# A minibinder against an Acinetobacter Fels-1 Prophage Protein-like family protein

The surface covered by the binder consisted mostly of loops, together with part of a helix and a few strand residues, and it mixed aromatic, aliphatic, polar and charged side chains. It belonged to a Fels-1 Prophage Protein-like family protein from Acinetobacter, of which the sequence below may be a single domain.

Target sequence: MLSSAVIAKTSSSVYSPAKGVICDKYICADKKGVSKKLTAKYLGTYKANKAFSQGDFDKSAFTLSNGVFCDTKTKLCHVDRYFENGHRSKIDRTTTDRLFKNK

Starting minibinder, 76 residues: NEKEREVKRALKKLDEFLIENGFMSLVPDSVLKASKSESKKIKKELIKHINRLELTDKERKEAIKLLEEFLDVLFN

Predicted starting complex, target first:
Amino acid sequence: MLSSAVIAKTSSSVYSPAKGVICDKYICADKKGVSKKLTAKYLGTYKANKAFSQGDFDKSAFTLSNGVFCDTKTKLCHVDRYFENGHRSKIDRTTTDRLFKNK
Amino acid sequence: NEKEREVKRALKKLDEFLIENGFMSLVPDSVLKASKSESKKIKKELIKHINRLELTDKERKEAIKLLEEFLDVLFN
Repeated sequence: MLSSAVIAKTSSSVYSPAKGVICDKYICADKKGVSKKLTAKYLGTYKANKAFSQGDFDKSAFTLSNGVFCDTKTKLCHVDRYFENGHRSKIDRTTTDRLFKNK
Repeated sequence: NEKEREVKRALKKLDEFLIENGFMSLVPDSVLKASKSESKKIKKELIKHINRLELTDKERKEAIKLLEEFLDVLFN
């Protein structure tokens, strides 16, 4: 009988507020990558301005707060950003399908 | 191997700290492939990035500490 929300102990909640859009607590992205406009729309302008104030960063390849790493060049998301023996980690099918296989 | 796992653990601490404070991951994948001879330049550049972030002094000190721990494991 724990509370209904043992959620985001480590800010790991990832959700889809609209078709083809993935958000975590701090950023939103679509198939083209992280988006200041989408982040402002779903999470608010303060969070969008803060995240996008850090200067040059790669909006086309990004890591969500649950660790999932997405790359718009390959159109695949992986379970983490890290390499093992020169290879990407396992494909995260759920996130890949939500982000890149929408209609 | 154990070195790869130690590097991953150290980088994950830095990544998680930054993400929980509302920023994106700082360290590009190219740093993971860099040689030890590049370490001083990389450290200088990454500290510069941290100093631009909207962090309190306490948060900035923690981010730099985590960065230095990561770079130490990566290059030593």

Each trial made one change to the incumbent, meaning the best design up to that point, and was ranked against it. All structures and outcomes came from computation, and none was measured in the laboratory.

## Trial 1: D29E

The D29E variant ranked about level with the starting design, which remained the incumbent. In the binder's second helix, D29 formed salt bridges with target R81 and R88 and lay against target F83. Glutamate, longer by a methylene, preserved the bridges but leaned on target F69 instead, and the pose shifted. The retained negative charge may have mattered more than the exact reach.

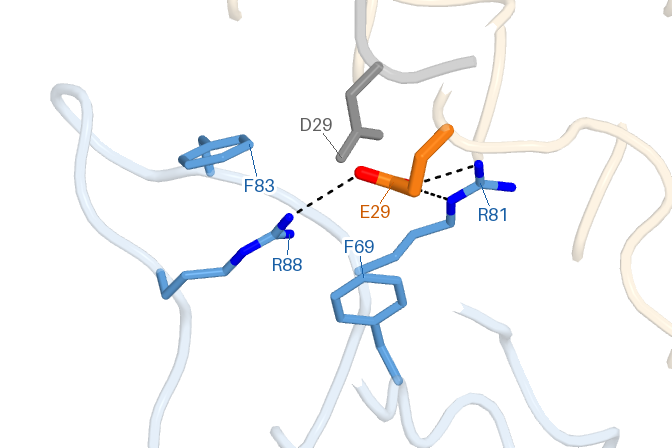
D29E, with the old side chain in gray, the new one in orange, and target F69, R81, F83 and R88 in blue. Each close-up shows one of several predicted models, with close polar atoms joined by dashes; the text counts only contacts that most of the models share.

## Trial 2: F23H

F23H was predicted to strengthen binding and was carried forward. In the loop after the binder's first helix, phenylalanine had rested against target K50 and Q54. Histidine stayed against K50 and added a hydrogen bond to its backbone. Elsewhere, binder H49 came into contact with target Q54, while binder S25 lost its hydrogen bond to target R81. A ring able to both pack and hydrogen-bond plausibly suited this polar spot.

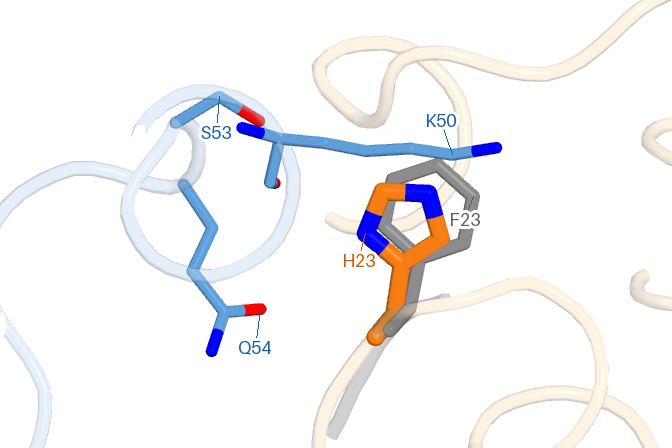
F23H beside target K50, S53 and Q54.

## Trial 3: M24F

With M24F, the design ranked far worse, and the change was dropped. M24, in the same binder loop, had nestled among target I27, V34, A51, F52 and F57, a hydrophobic cluster. The variant could not be placed reliably on the target, so its contacts were unknown. A rigid ring may have fitted this space less well than a flexible chain.

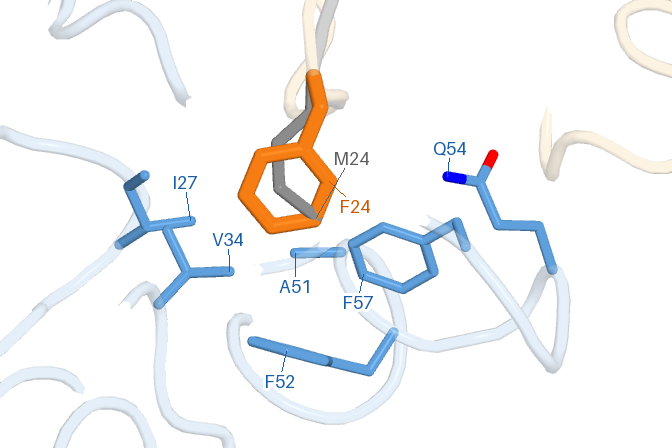
M24F with target I27, V34, A51, F52, Q54 and F57.

## Trial 4: E54M

E54M brought a predicted gain, making F23H/E54M the incumbent. In the loop after the binder's third helix, glutamate had touched only target K50, without forming a salt bridge. Methionine spread across target Y46, K50 and S53. The likely benefit was broader packing, since a tyrosine ring and the hydrocarbon stem of a lysine both offer surface to a nonpolar side chain.

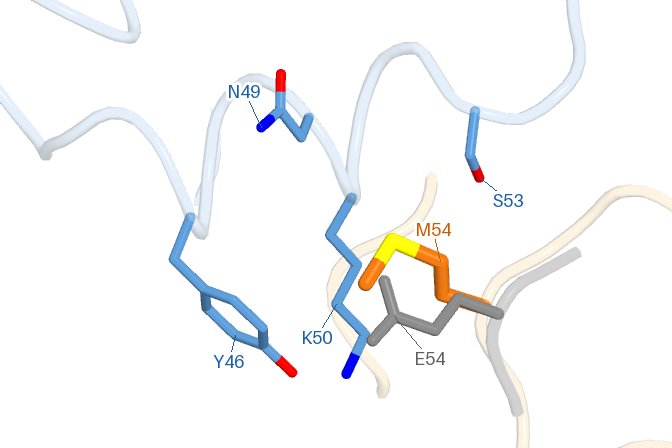
E54M near target Y46, N49, K50 and S53.

## Trial 5: L26F

L26F left the ranking essentially unchanged and was not kept. Leucine at this binder loop position only grazed target Q54, and phenylalanine did the same. Extra hydrophobic bulk generally helps when it can be buried against something, and here it apparently found no partner.

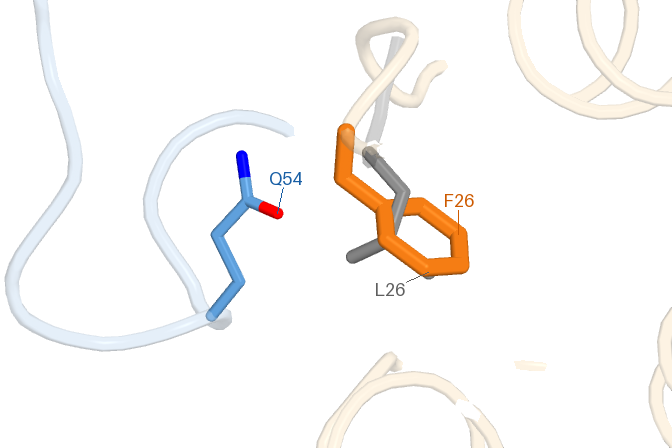
L26F next to target Q54.

## Trial 6: P28H

By the model, the P28H variant was about as likely to bind as the incumbent, so proline stayed. Just ahead of the binder's second helix, P28 brushed target R81. Histidine made similarly faint contact with target D58 and R81, and binder M24 picked up contact with target A51. Neither ring at position 28 seemed to contribute much.

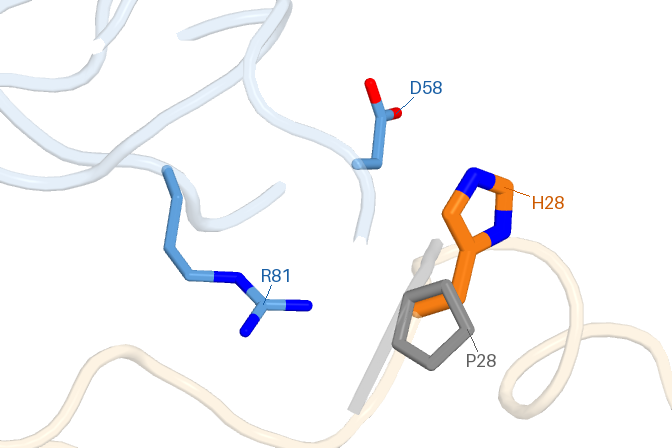
P28H with target D58 and R81.

## Trial 7: M54Y

M54Y produced a large predicted loss, and methionine was retained. Binder M54 had lain across target Y46, K50 and S53. Tyrosine still met Y46 and K50 and made a backbone hydrogen bond to S53. Binder K8 also gained a salt bridge with target D80, and binder S25 a hydrogen bond to target R81. These outwardly favorable contacts did not explain the result.

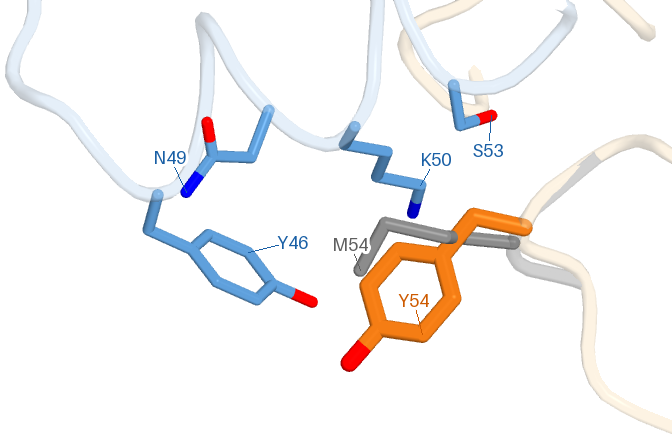
M54Y alongside target Y46, N49, K50 and S53.

## Trial 8: M24R

M24R was predicted to weaken binding greatly and was set aside. In the incumbent, binder M24 touched target I27, V34 and F57. Arginine reached I27 and F57 but no longer V34. Its long stem can imitate part of a methionine, but its charged tip needs water or polar partners and was probably costly to place at this hydrophobic patch.

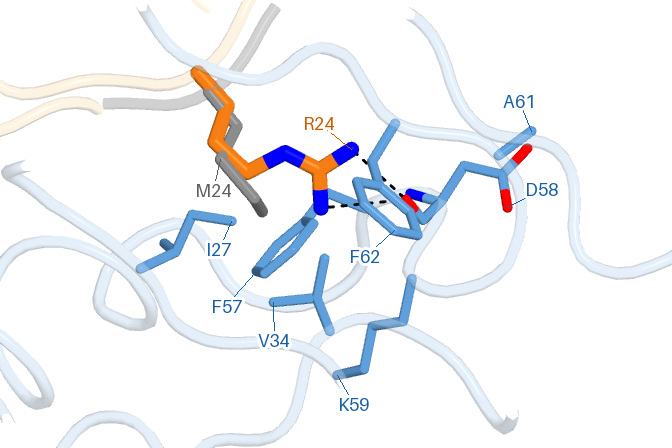
M24R among target residues including I27, V34, F57 and F62.

## Trial 9: V27N

The V27N variant was far less likely to bind, by the model, and the incumbent stood. From the binder's first loop, V27 had made a backbone hydrogen bond to target R81. With asparagine, no dependable pose emerged. Asparagine has the same backbone groups, so valine's branched, nonpolar side chain may have served indirectly, by holding the loop in shape.

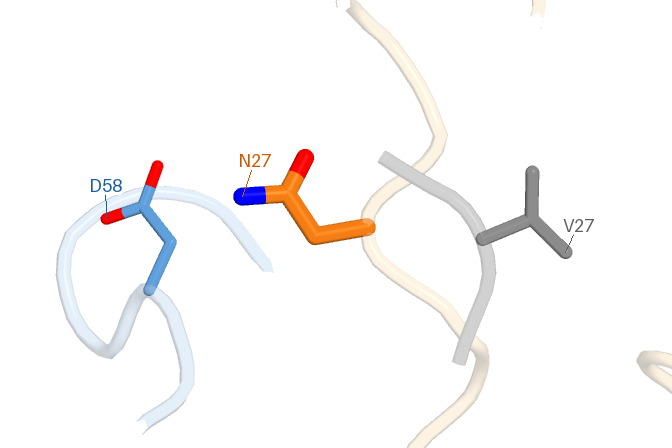
V27N, with the variant laid onto the earlier design's pose, near target D58.

## Trial 10: G22M

G22M ranked far below the incumbent and was discarded. Just past the binder's first helix, glycine had skimmed target Y26, K50 and A51. Methionine pressed against Y26 and K50, and binder H49 gained a hydrogen bond to the backbone of target Q54. However, binder E20 and N21 lost their backbone hydrogen bonds to target Y26 and K50, respectively, and binder H23 no longer packed against K50. Glycine's small size or backbone freedom probably allowed its neighbors a close approach.

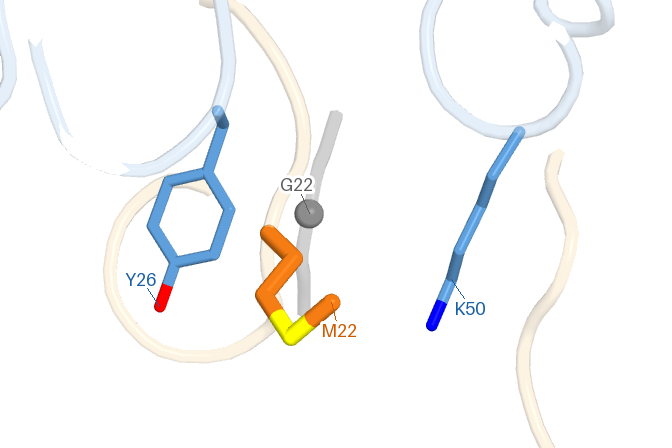
G22M beside target Y26 and K50.

## Trial 11: I19V

A large predicted loss followed I19V, so isoleucine remained. Near the end of the binder's first helix, I19 had sat against target T63 and S65. The valine variant had no trustworthy placement from which to read contacts. Being one carbon smaller, valine may have fallen short of that surface.

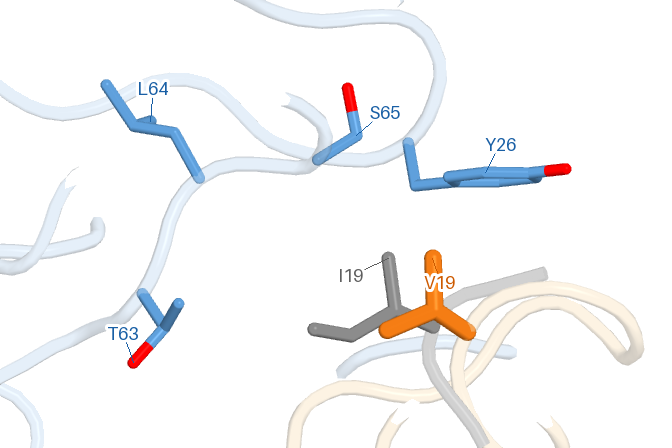
I19V with target Y26, T63, L64 and S65.

## Trial 12: L11S

L11S was predicted to weaken binding sharply and was not adopted. L11, in the middle of the binder's first helix, had leaned on target Y82. The serine variant's position on the target was uncertain. A small polar side chain would be a poor substitute for leucine against an aromatic residue, and serine might also have made the helix less stable.

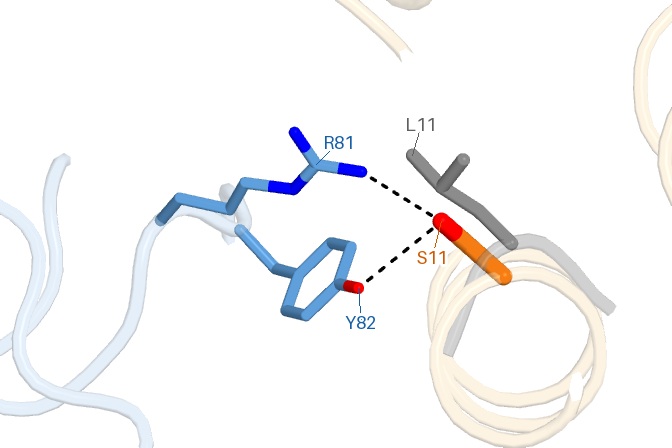
L11S near target R81 and Y82.

## Trial 13: K36G

K36G made no appreciable difference to the ranking, and lysine was kept. At this position in the binder's third helix, neither residue had a consistent contact with the target. Glycine tends to loosen helices, but any such cost did not show in this comparison.

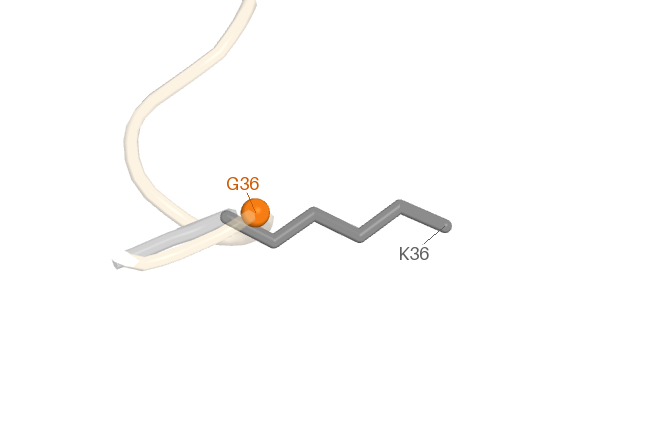
K36G, with no target residue close enough to be drawn.

## Trial 14: L53M

L53M made the design more likely to bind, by the model, and joined F23H and E54M in the incumbent. Both leucine and methionine, just beyond the binder's third helix, rested on target Q54. The differences appeared nearby: binder H49 gained a hydrogen bond to the backbone of target D56, and binder M54 reached target N49. The unbranched side chain may have let this segment settle more closely.

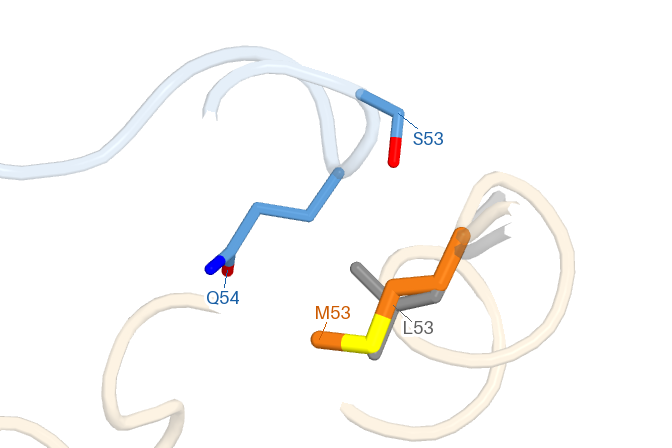
L53M next to target S53 and Q54.

## Trial 15: M54W

M54W gave neither a predicted gain nor a predicted loss, leaving the incumbent in place. Tryptophan reproduced the contacts of binder M54, covering target Y46, N49, K50 and S53 and keeping the backbone hydrogen bond to S53. Bulk or aromaticity alone was therefore an unlikely reason for the tyrosine result in trial 7, although that trial preceded L53M.

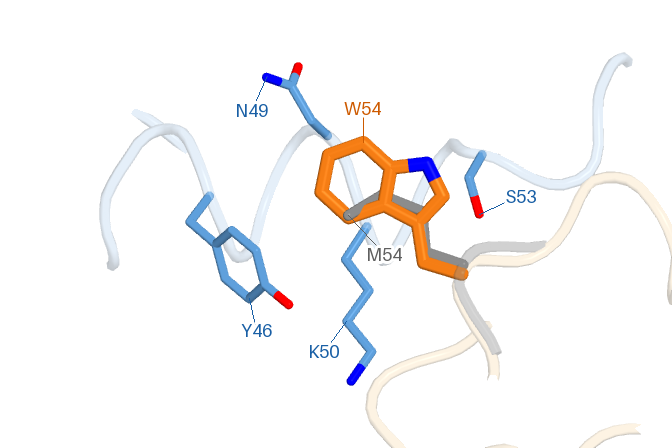
M54W with target Y46, N49, K50 and S53.

## Trial 16: M24F

M24F, now made on the incumbent carrying F23H/L53M/E54M, again ranked far worse and was dropped. Binder M24 touched target I27 and F57, whereas phenylalanine also contacted target V34, A51 and F52. Meanwhile binder M54 lost contact with target N49. Touching more residues did not mean a better fit, and the ring may have disturbed how the rest of the binder sat.

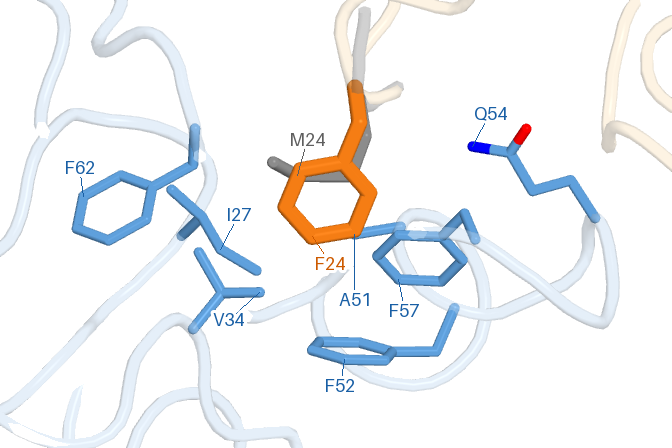
M24F among target residues including I27, V34, A51, F52 and F57.

## Trial 17: M24Q

The M24Q variant was much less likely to bind, by the model, so methionine stayed. Glutamine kept the contact with target F57 but lost that with target I27. It formed a backbone hydrogen bond to target Q54 and a hydrogen bond to the backbone of target T63. Binder D15 gained packing against target Y82, while binder M54 parted from target N49. Glutamine resembles methionine in length and flexibility, which suggested that nonpolar character mattered here beyond what hydrogen bonds could replace.

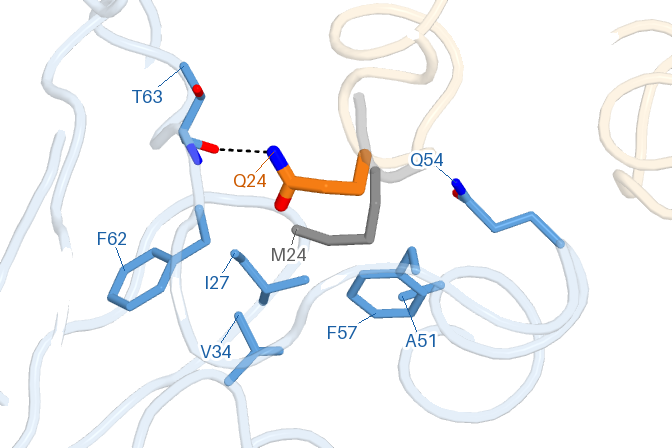
M24Q with target residues including I27, Q54, F57 and T63.

## Trial 18: L11V

L11V ranked worse than the incumbent and was not carried forward. Like leucine, valine in the binder's first helix lay against target Y82, but binder M54 lost its contact with target N49. The predicted loss was milder than with serine, consistent with valine preserving some hydrophobic contact while offering less reach and a lower helix preference than leucine.

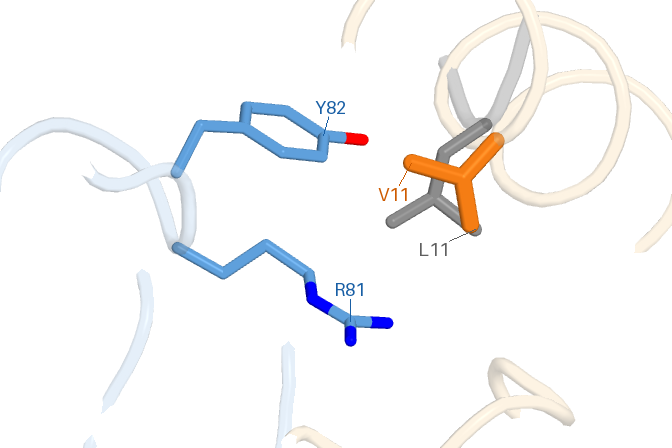
L11V beside target R81 and Y82.

## The final design

The best design overall carried F23H/L53M/E54M. It ranked far better than the start, and its interface was predicted with confidence.

Final sequence: NEKEREVKRALKKLDEFLIENGHMSLVPDSVLKASKSESKKIKKELIKHINRMMLTDKERKEAIKLLEEFLDVLFN

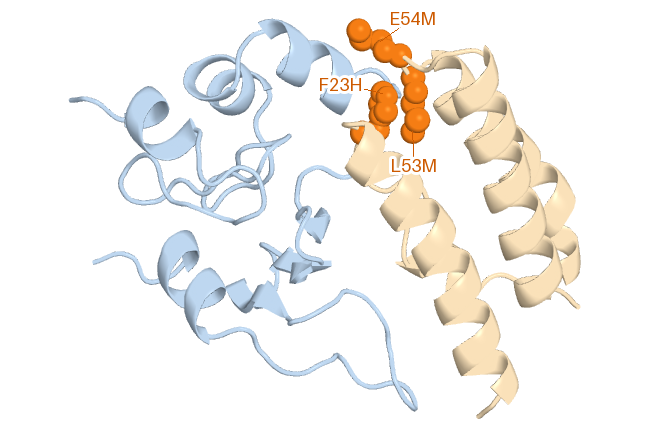
The whole final complex, with the target in pale blue, the binder in pale orange, and side chains that differ from the start as orange spheres.

## What this target wants from a binder

Along the binder's first helix, the predictions favored full-sized aliphatic side chains: L11 against target Y82, and I19 against target T63 and S65. Shortening either brought a predicted loss. In the following loop they favored glycine at 22, a histidine at 23 able to hydrogen-bond to the backbone of target K50, and valine over asparagine at 27. Binder position 24 called for flexible, nonpolar methionine against target I27 and F57, with the aromatic, charged and polar replacements all ranking far worse.

After the binder's third helix, methionine was favored at 53, on target Q54, and at 54, across target Y46, N49, K50 and S53. Tryptophan was comparable at 54, whereas glutamate ranked worse and tyrosine far worse. Acidic binder residues met the target's arginines, with D15 facing R81 and D29 facing R81 and R88, although no trial removed these charges. The changes at binder positions 26, 28 and 36 mattered little. Overall, the predictions favored keeping the close fit of the first helix and its loop, and avoiding smaller residues at 11 and 19, bulk at 22, a ring at 24, and polar replacements at 24 and 27.